Designing a minibinder against a phasin domain-containing protein

The surface this binder covers is a largely helical stretch of a phasin domain-containing protein from Arhodomonas aquaeolei, where hydrophobic side chains lie among polar and charged ones. The binder, 66 residues long, lays two helices against it. All structures and binding effects here are model predictions, so experiments might show something different.

Target sequence: METGPETPSMPRPDWSAMLTPQRELMEAWLGFAEQLTRLHMDTMRRCMELALEETRCMMAVHDERSLQDYWQHQRGFLEELDTTIGQELQGVRSLGERLAREVTHTAPAGEGETRANDAA

Starting binder: SEAIREIRRLAEEVDEEYESIVERFEKLTKDNPFLKAIFKFFKEEILEGLPDFRKFLLSAFLKKSS

Predicted structure:
């Protein structure tokens, strides 16, 4: 912003206007990091819940029937892991593609290309 | 012996499903190094750890039965 050549503490440059493309990149990265963090935390929560259930099932094994029940739970456990891993990978892919589009829109933010950066 | 055969049969089915999952996700991630690293984490830290839990449980059950 070029508004402050006469402001009392004016050796400070107007960072807001000169940093707008970098602010948009920062916001894109922070949004990506926040969403990725939520995705990973949800995945870790699901994995922890599965591990606790596995432990509980393991502690319940005391005879042939409960051992067989344990193995039957293993198939469901694999289905839960398949779903969890698939959702994690798909979510990361989607977030990465979104970030790439936002970065490409903003990345050529050279001085002469500020308007083009906003348009792209 | 018959119970052991049934448990082996179940373990074989679980093993086949495990390999199918690994193959599918390896194919889905091979063109993206970031996704490949994430799946490698799941494979090494979670999926490969599961057989260790099952082996430990089976050993504990056999020791209790002996």
């Amino acid at each position: 912003m070029e508004t402050g050549p006469e402001t009392p503490s004016m050796p400070r440059p107007d960072w807001s206007a000169m940093l707008t493309p970098q602010r948009e990149l920062m916001e894109a990265w922070l949004g990506f990091a926040e969403q990725l963090t939520r995705l990973h935390m949800d995945t870790m929560r699901r994995c922890m819940e599965l591990a606790l259930e596995e432990t509980r099932c393991m502690m319940a094994v005391h005879d042939e029937r409960s051992l067989q029940d344990y193995w039957q739970h293993q198939r469901g456990f694999l289905e839960e892991l398949d779903t969890t891993i698939g959702q994690e990978l798909q979510g990361v892919r989607s977030l990465g593609e979104r970030l790439a589009r936002e970065v490409t829109h903003t990345a050529p933010a050279g001085e002469g290309e500020t308007r083009a950066n906003d348009a792209a | 012996s018959e119970a052991i055969r049934e448990i082996r049969r179940l373990a074989e089915e679980v093993d086949e499903e495990y390999e199918s999952i690994v193959e599918r996700f390896e194919k889905l991630t091979k063109d993206n190094p970031f996704l490949k690293a994430i799946f490698k984490f799941f494979k090494e830290e979670i999926l490969e750890g599961l057989p260790d839990f099952r082996k430990f449980l089976l050993s504990a059950f056999l020791k209790k039965s002996s």

Each round is compared with the reference, the best design so far. Substitutions are always in the binder, and the residues they touch belong to the target.

Leu35, in the second helix, rests against the target's Leu89, Val92 and Arg93. Is Leu35→Trp predicted to enhance binding? Result: No, predicted binding falls sharply. The variant has no reliable bound arrangement, so its contacts are unknown, but the large indole ring may not fit where leucine does.

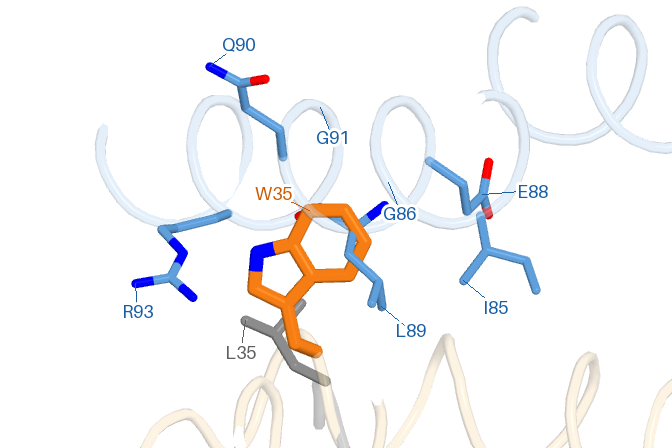
Leu35→Trp overlaid on the reference pose near target Leu89 and Arg93, with the old side chain gray, the new one orange and target residues blue. Here and below, any dashes link polar atoms that lie close in one sampled model; the text goes by what most predictions agree on, which may be fewer bonds.

Arg54, also in the second helix, lies against Tyr70, Trp71 and Gln74 and hydrogen-bonds to Gln74. If the reference acquires Arg54→Val, which way does predicted binding move? Result: Steeply downward, most likely. Again the model cannot place the binder with confidence. Valine presumably lacks the reach for these partners, and its side chain cannot hydrogen-bond.

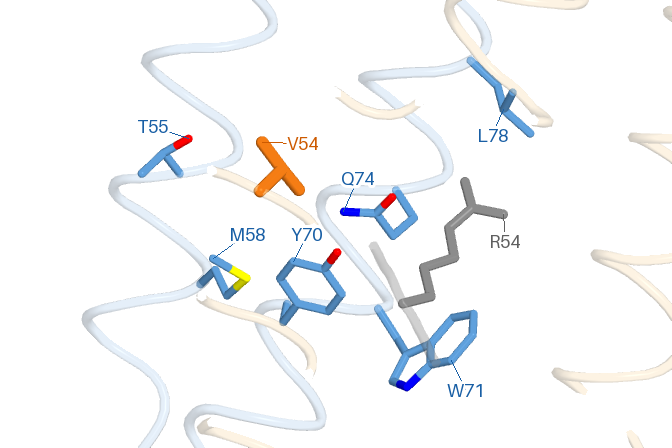
Arg54→Val overlaid on the reference pose near target Tyr70, Trp71 and Gln74.

Leu28 makes a backbone hydrogen bond with Arg93, Phe42 touches Thr43, Ile85 and Glu88, and Leu47 touches Ile85. What happens to modelled binding with Leu28→Val/Phe42→Tyr/Leu47→Ala? Result: It likely goes down. Val28 keeps the backbone bond and Tyr42 adds a hydrogen bond to His40, but Ala47 only grazes Leu81. Lost packing at position 47 may outweigh the gains, though the three effects cannot be separated.

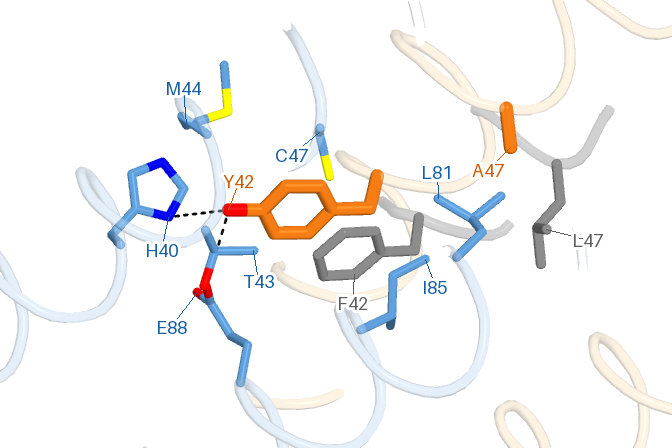
Phe42→Tyr and Leu47→Ala with target His40, Leu81, Ile85 and Glu88.

Phe34, near the start of the second helix, leans on Val92. What is the expected binding outcome of Phe34→Leu? Result: Likely improved, and this variant becomes the reference. Leu34 touches the same valine, so the contacts do not explain the gain. A smaller, flexible hydrophobic side chain may simply sit more comfortably here.

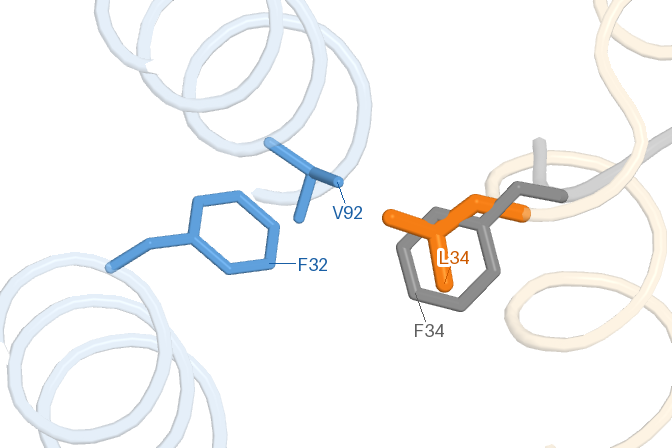
Phe34→Leu with target Phe32 and Val92.

Leu28, near the end of the first helix, has a backbone hydrogen bond with Arg93. Would you class Leu28→Tyr as enhancing, reducing or neutral for predicted affinity? Result: Affinity-enhancing in the model, so Tyr28 joins Leu34 in the reference. Tyrosine retains the backbone bond, packs against Leu89 and Arg93, and adds a hydrogen bond to Arg93. A ring with a polar tip seems well suited to this boundary between hydrophobic and charged surface.

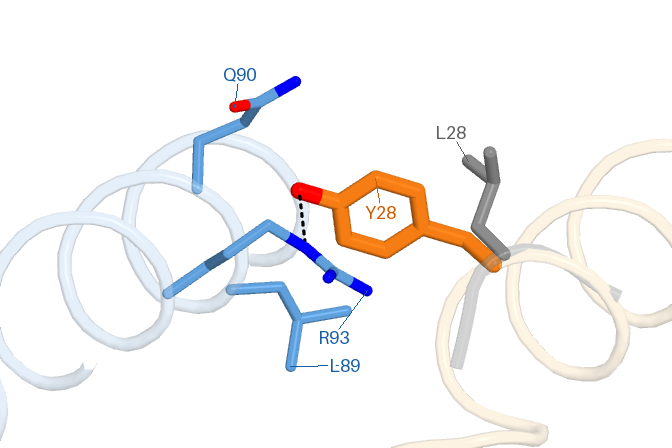
Leu28→Tyr with target Leu89, Gln90 and Arg93.

Leu35 still sits against Leu89, Val92 and Arg93. Does Leu35→Asp enhance computed binding? Result: No, it is predicted to reduce binding. Asp35 forms a salt bridge with Arg93 but gives up the packing. The charge pair apparently cannot repay the loss of hydrophobic cover over Leu89 and Val92.

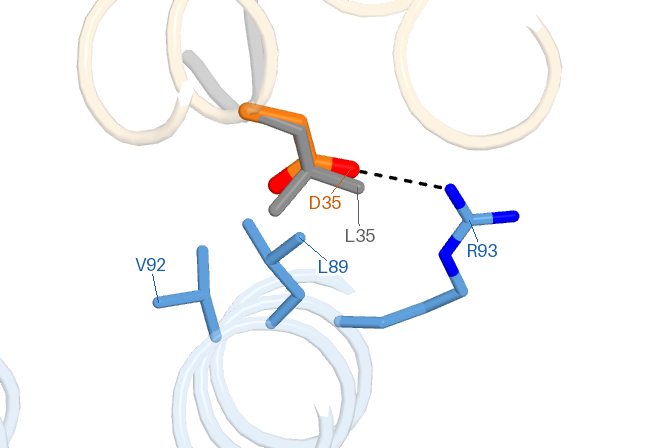
Leu35→Asp with target Leu89, Val92 and Arg93.

Glu6 just brushes Gln68, Val14 touches Trp71 and Gln74, and Phe61 lies against Asp63, Glu64 and Leu67. Where would predicted binding go if the reference took on Glu6→Lys/Val14→Pro/Phe61→Ala? Result: Far downward, most likely. No dependable complex emerges. Proline could disrupt the first helix and alanine removes a large contact surface, but neither is tested alone.

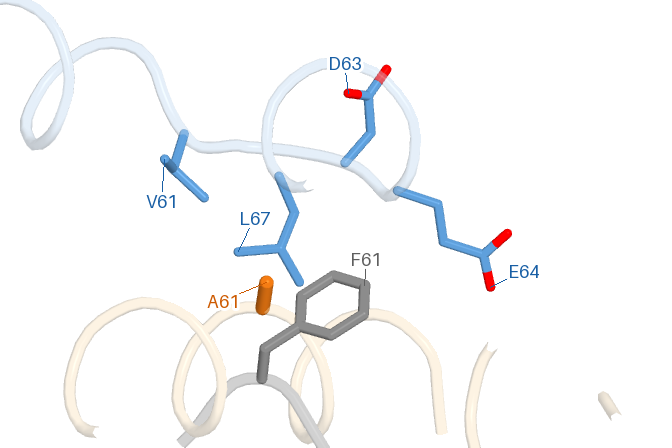
Phe61→Ala overlaid on the reference pose near target Asp63, Glu64 and Leu67.

Phe25, in the first helix, covers Asp82, Ile85, Gly86 and Leu89. What happens to predicted binding in the Phe25→Tyr variant? Result: It likely stays put, and the reference is unchanged. Tyr25 keeps those partners and hydrogen-bonds to both the side chain and backbone of Asp82. The new bonds may only offset the cost of taking these polar groups out of water.

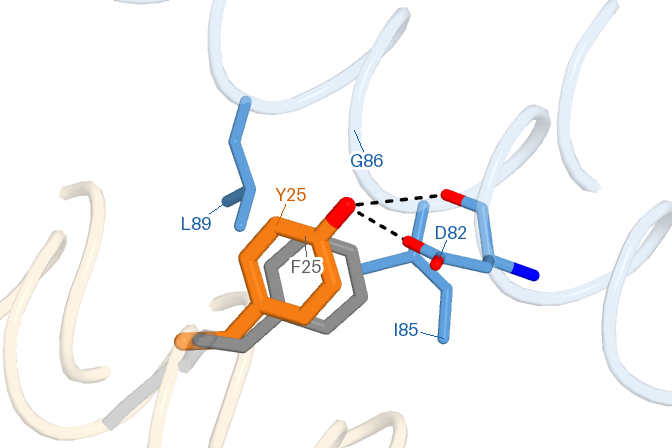
Phe25→Tyr with target Asp82, Ile85, Gly86 and Leu89.

Ala11 touches Trp71, Leu34 touches Val92, and Ile38 sits on Leu89 and Val92. How is Ala11→Gly/Leu34→Phe/Ile38→Ser expected to bind relative to the reference? Result: Likely much impaired. Gly11 and Phe34 hardly reach their partners, while Ser38 trades its packing for a hydrogen bond to Glu88. Thinner hydrophobic contact is a plausible cause, and glycine may also loosen the helix.

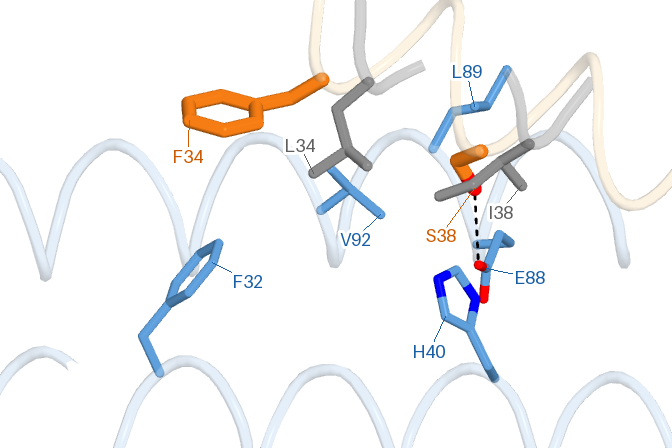
Ile38→Ser and Leu34→Phe with target Glu88, Leu89 and Val92.

Leu10 touches Trp71 and Gln72, Phe25 covers the patch from Asp82 to Leu89, and Glu45 has no lasting target contact. Is Leu10→Lys/Phe25→His/Glu45→Phe predicted to be affinity-enhancing, affinity-reducing or neutral? Result: Affinity-enhancing, by prediction, and all three enter the reference. Lys10 still lies against Trp71, His25 hydrogen-bonds to Asp82 while touching Leu89, and Phe45 has no steady partner. Histidine suits this mixed patch chemically, but Tyr25 also bonded to Asp82 without benefit, and no single substitution can take the credit.

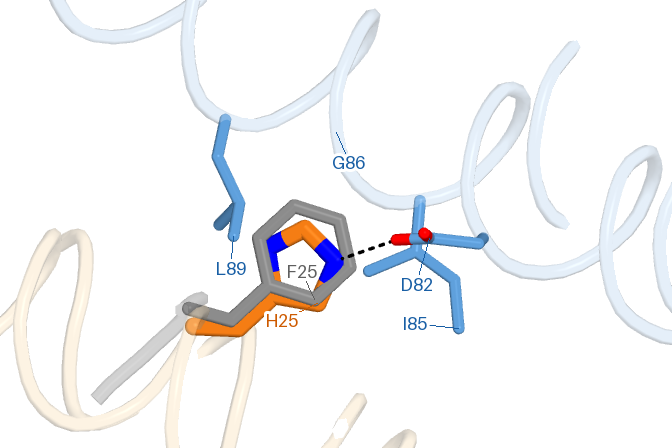
Phe25→His with target Asp82, Ile85, Gly86 and Leu89.

Ile7 touches Leu67, Arg24 forms a salt bridge with Asp82, and Leu50 nestles among the target's Ala51, Glu54, Met58 and Phe77. Does Ile7→Leu/Arg24→Lys/Leu50→Ser enhance modelled binding? Result: No, the model has binding dropping severely. Leu7 and Lys24 preserve the old contacts, whereas Ser50 scarcely meets its neighbors. The emptied hydrophobic site is the likeliest cause, though it is not isolated.

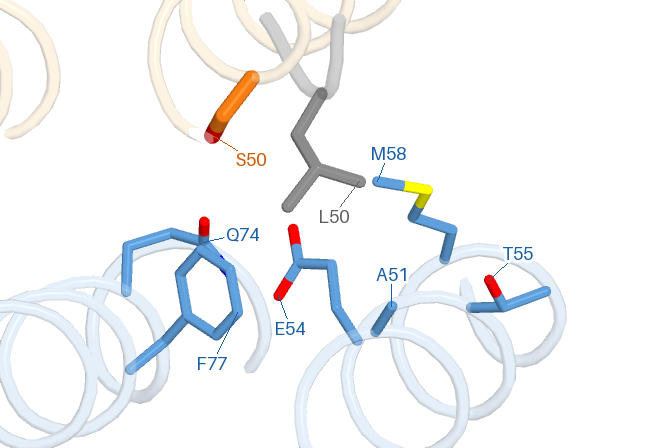
Leu50→Ser with target Ala51, Glu54, Met58 and Phe77.

Consider Leu35 again, in contact with Leu89, Val92 and Arg93. In which direction would Leu35→Gln move predicted binding? Result: Strongly downward, most likely. Gln35 still touches Leu89 and Val92 and hydrogen-bonds to the Leu89 backbone. Taken with tryptophan and aspartate, this suggests the site needs both leucine's size and its nonpolar character.

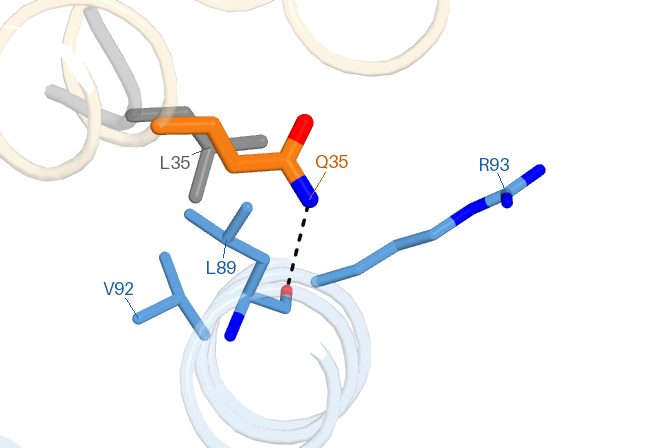
Leu35→Gln with target Leu89, Val92 and Arg93.

Glu6, early in the first helix, has no persistent partner in the current reference. What happens to computed binding with Glu6→Phe? Result: It likely goes down. Phe6 reaches Gln68, while the binder's Leu50 loses touch with Met58. The contacts offer no clear explanation, though a mostly exposed ring may be a poor exchange for a soluble, helix-friendly glutamate.

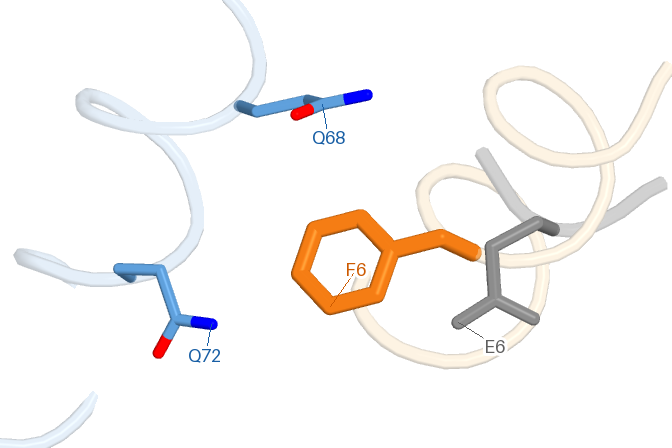
Glu6→Phe with target Gln68 and Gln72, the old binder overlaid on the new pose.

Glu12 makes no steady contact, Ile38 rests on Leu89 and Val92, and Phe42 now spans the target's His40, Thr43, Met44, Cys47, Ile85 and Glu88. What binding outcome is expected for Glu12→Lys/Ile38→Thr/Phe42→Leu? Result: Likely far below the reference. Lys12 stays free, Thr38 touches Glu88 and Leu89 but loses Val92, and Leu42 retains only Glu88. Both interface substitutions probably weaken the hydrophobic packing, in unknown shares.

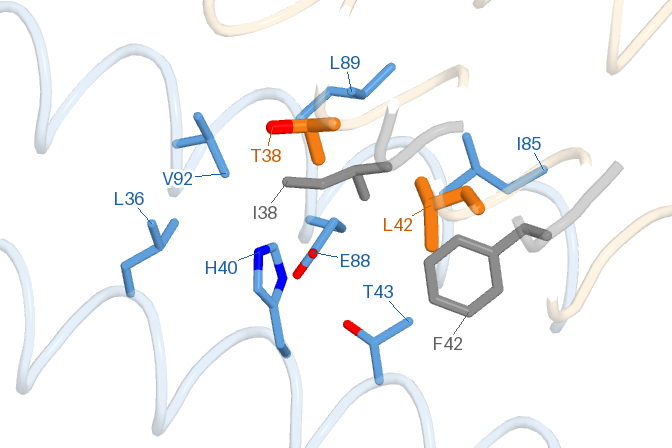
Phe42→Leu and Ile38→Thr with target His40, Thr43, Ile85, Glu88, Leu89 and Val92.

Glu2, Glu6 and Ala60 all lack stable contacts with the target. Does the model class Glu2→Lys/Glu6→Phe/Ala60→Leu as enhancing, reducing or neutral? Result: Affinity-reducing, as modelled. None of the new side chains finds a steady partner, and the binder's Leu50 and Leu58 lose some packing. The effect seems indirect and agrees with the result for Phe6 alone.

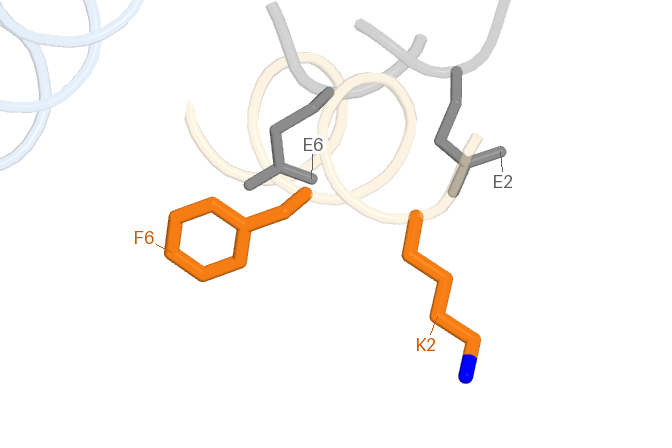
Glu6→Phe and Glu2→Lys, the old binder overlaid on the new pose, with no target residue close enough to draw.

Asn32, in the binder's loop, skims Arg93, Phe42 reaches from His40 across to Ile85, and Leu50 contacts the target's Ala51, Glu54, Met58 and Phe77. Is Asn32→Asp/Phe42→Leu/Leu50→Arg expected to enhance binding? Result: No, a large reduction is predicted. Asp32 has no steady partner and Leu42 touches only Ile85. Arg50 still meets Phe77 and gains a salt bridge to the target's Glu54 and a hydrogen bond to Gln74. These polar links apparently fail to replace the lost packing.

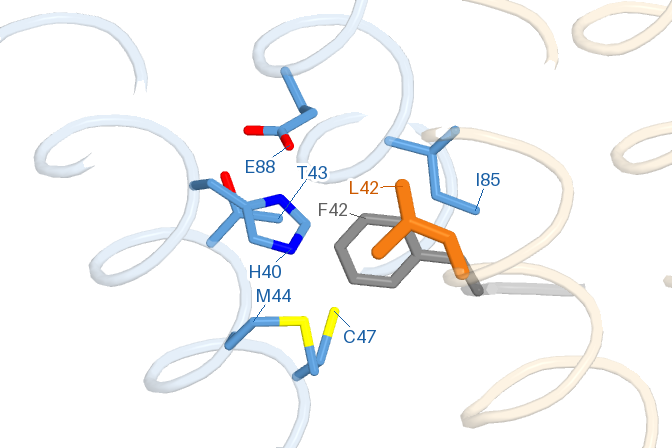
Phe42→Leu with target His40, Thr43, Met44, Cys47, Ile85 and Glu88.

Arg8 has no regular partner, Lys10 lies against Trp71, and Ile38 covers Leu89 and Val92. If the reference acquires Arg8→Phe/Lys10→Leu/Ile38→Ala, which way does modelled binding move? Result: Sharply downward, most likely. Phe8 remains unpartnered, Leu10 keeps Trp71, and Ala38 reaches only Val92. Every variant that shrinks Ile38 fares much worse, which points to a need for its bulk, although other substitutions always accompany the change.

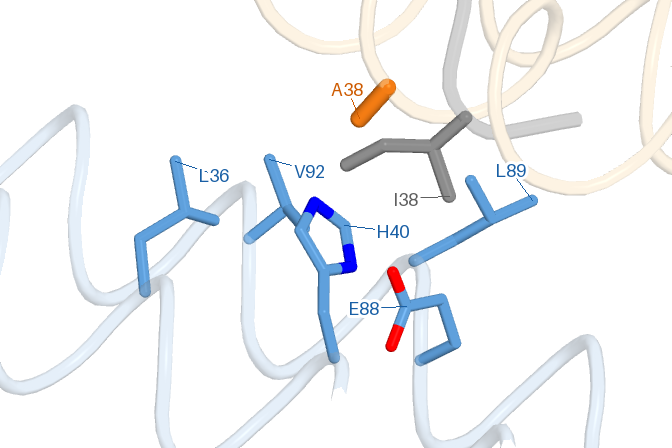
Ile38→Ala with target Glu88, Leu89 and Val92.

Asp52, in the second helix, makes no sustained contact with the target. What happens to predicted binding in the Asp52→Lys variant? Result: It likely stays put, so the substitution is not kept. Lys52 also has no partner, which probably explains why reversing the charge matters so little.

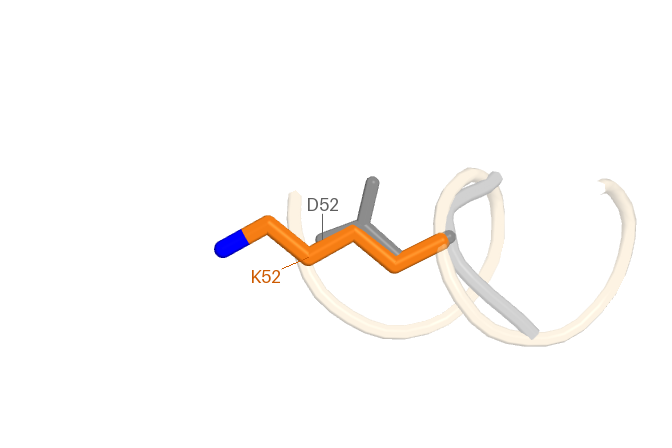
Asp52→Lys, with no target residue close enough to draw.

The best design overall carries Leu10→Lys/Phe25→His/Leu28→Tyr/Phe34→Leu/Glu45→Phe. It is predicted to bind far better than the starting design, and its interface is modelled with confidence.

Final binder: SEAIREIRRKAEEVDEEYESIVERHEKYTKDNPLLKAIFKFFKEFILEGLPDFRKFLLSAFLKKSS

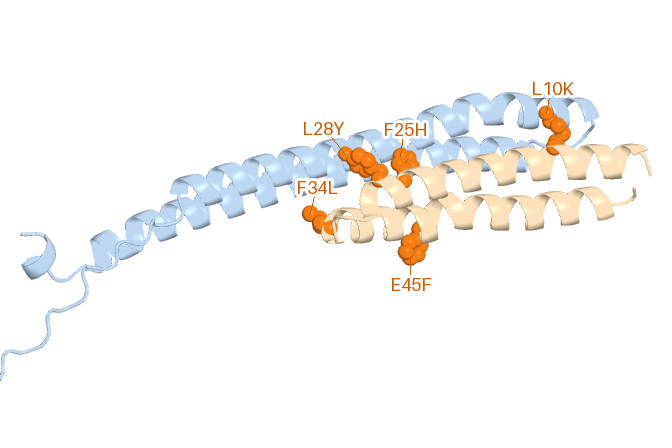
The whole final complex, with the target pale blue, the binder pale orange and side chains that differ from the start as orange spheres.

For this target, the predictions favor closely fitted hydrophobic packing with polar contacts at its margins. Over the target's Leu89 and Val92, they favor aliphatic binder residues: leucine at 34 and 35 and, less directly supported, isoleucine at 38. Beside these, tyrosine at binder position 28 both packs and hydrogen-bonds with the target's Arg93.

Further along, the grouped substitutions suggest keeping a broad ring at binder position 42, between the target's His40 and Ile85, and leucine at binder position 50, against Met58 and Phe77. Binder position 54 favors long arginine over valine near the target's Tyr70. Binder position 25 accepts several kinds of ring beside the target's Asp82, which also pairs with the binder's Arg24.

The predictions discourage shrinking the central hydrophobic side chains, making position 35 bulkier or polar, and placing phenylalanine at peripheral position 6. They also caution against trading packing for a hydrogen bond or salt bridge, since variants here repeatedly gain such links while their predicted binding falls.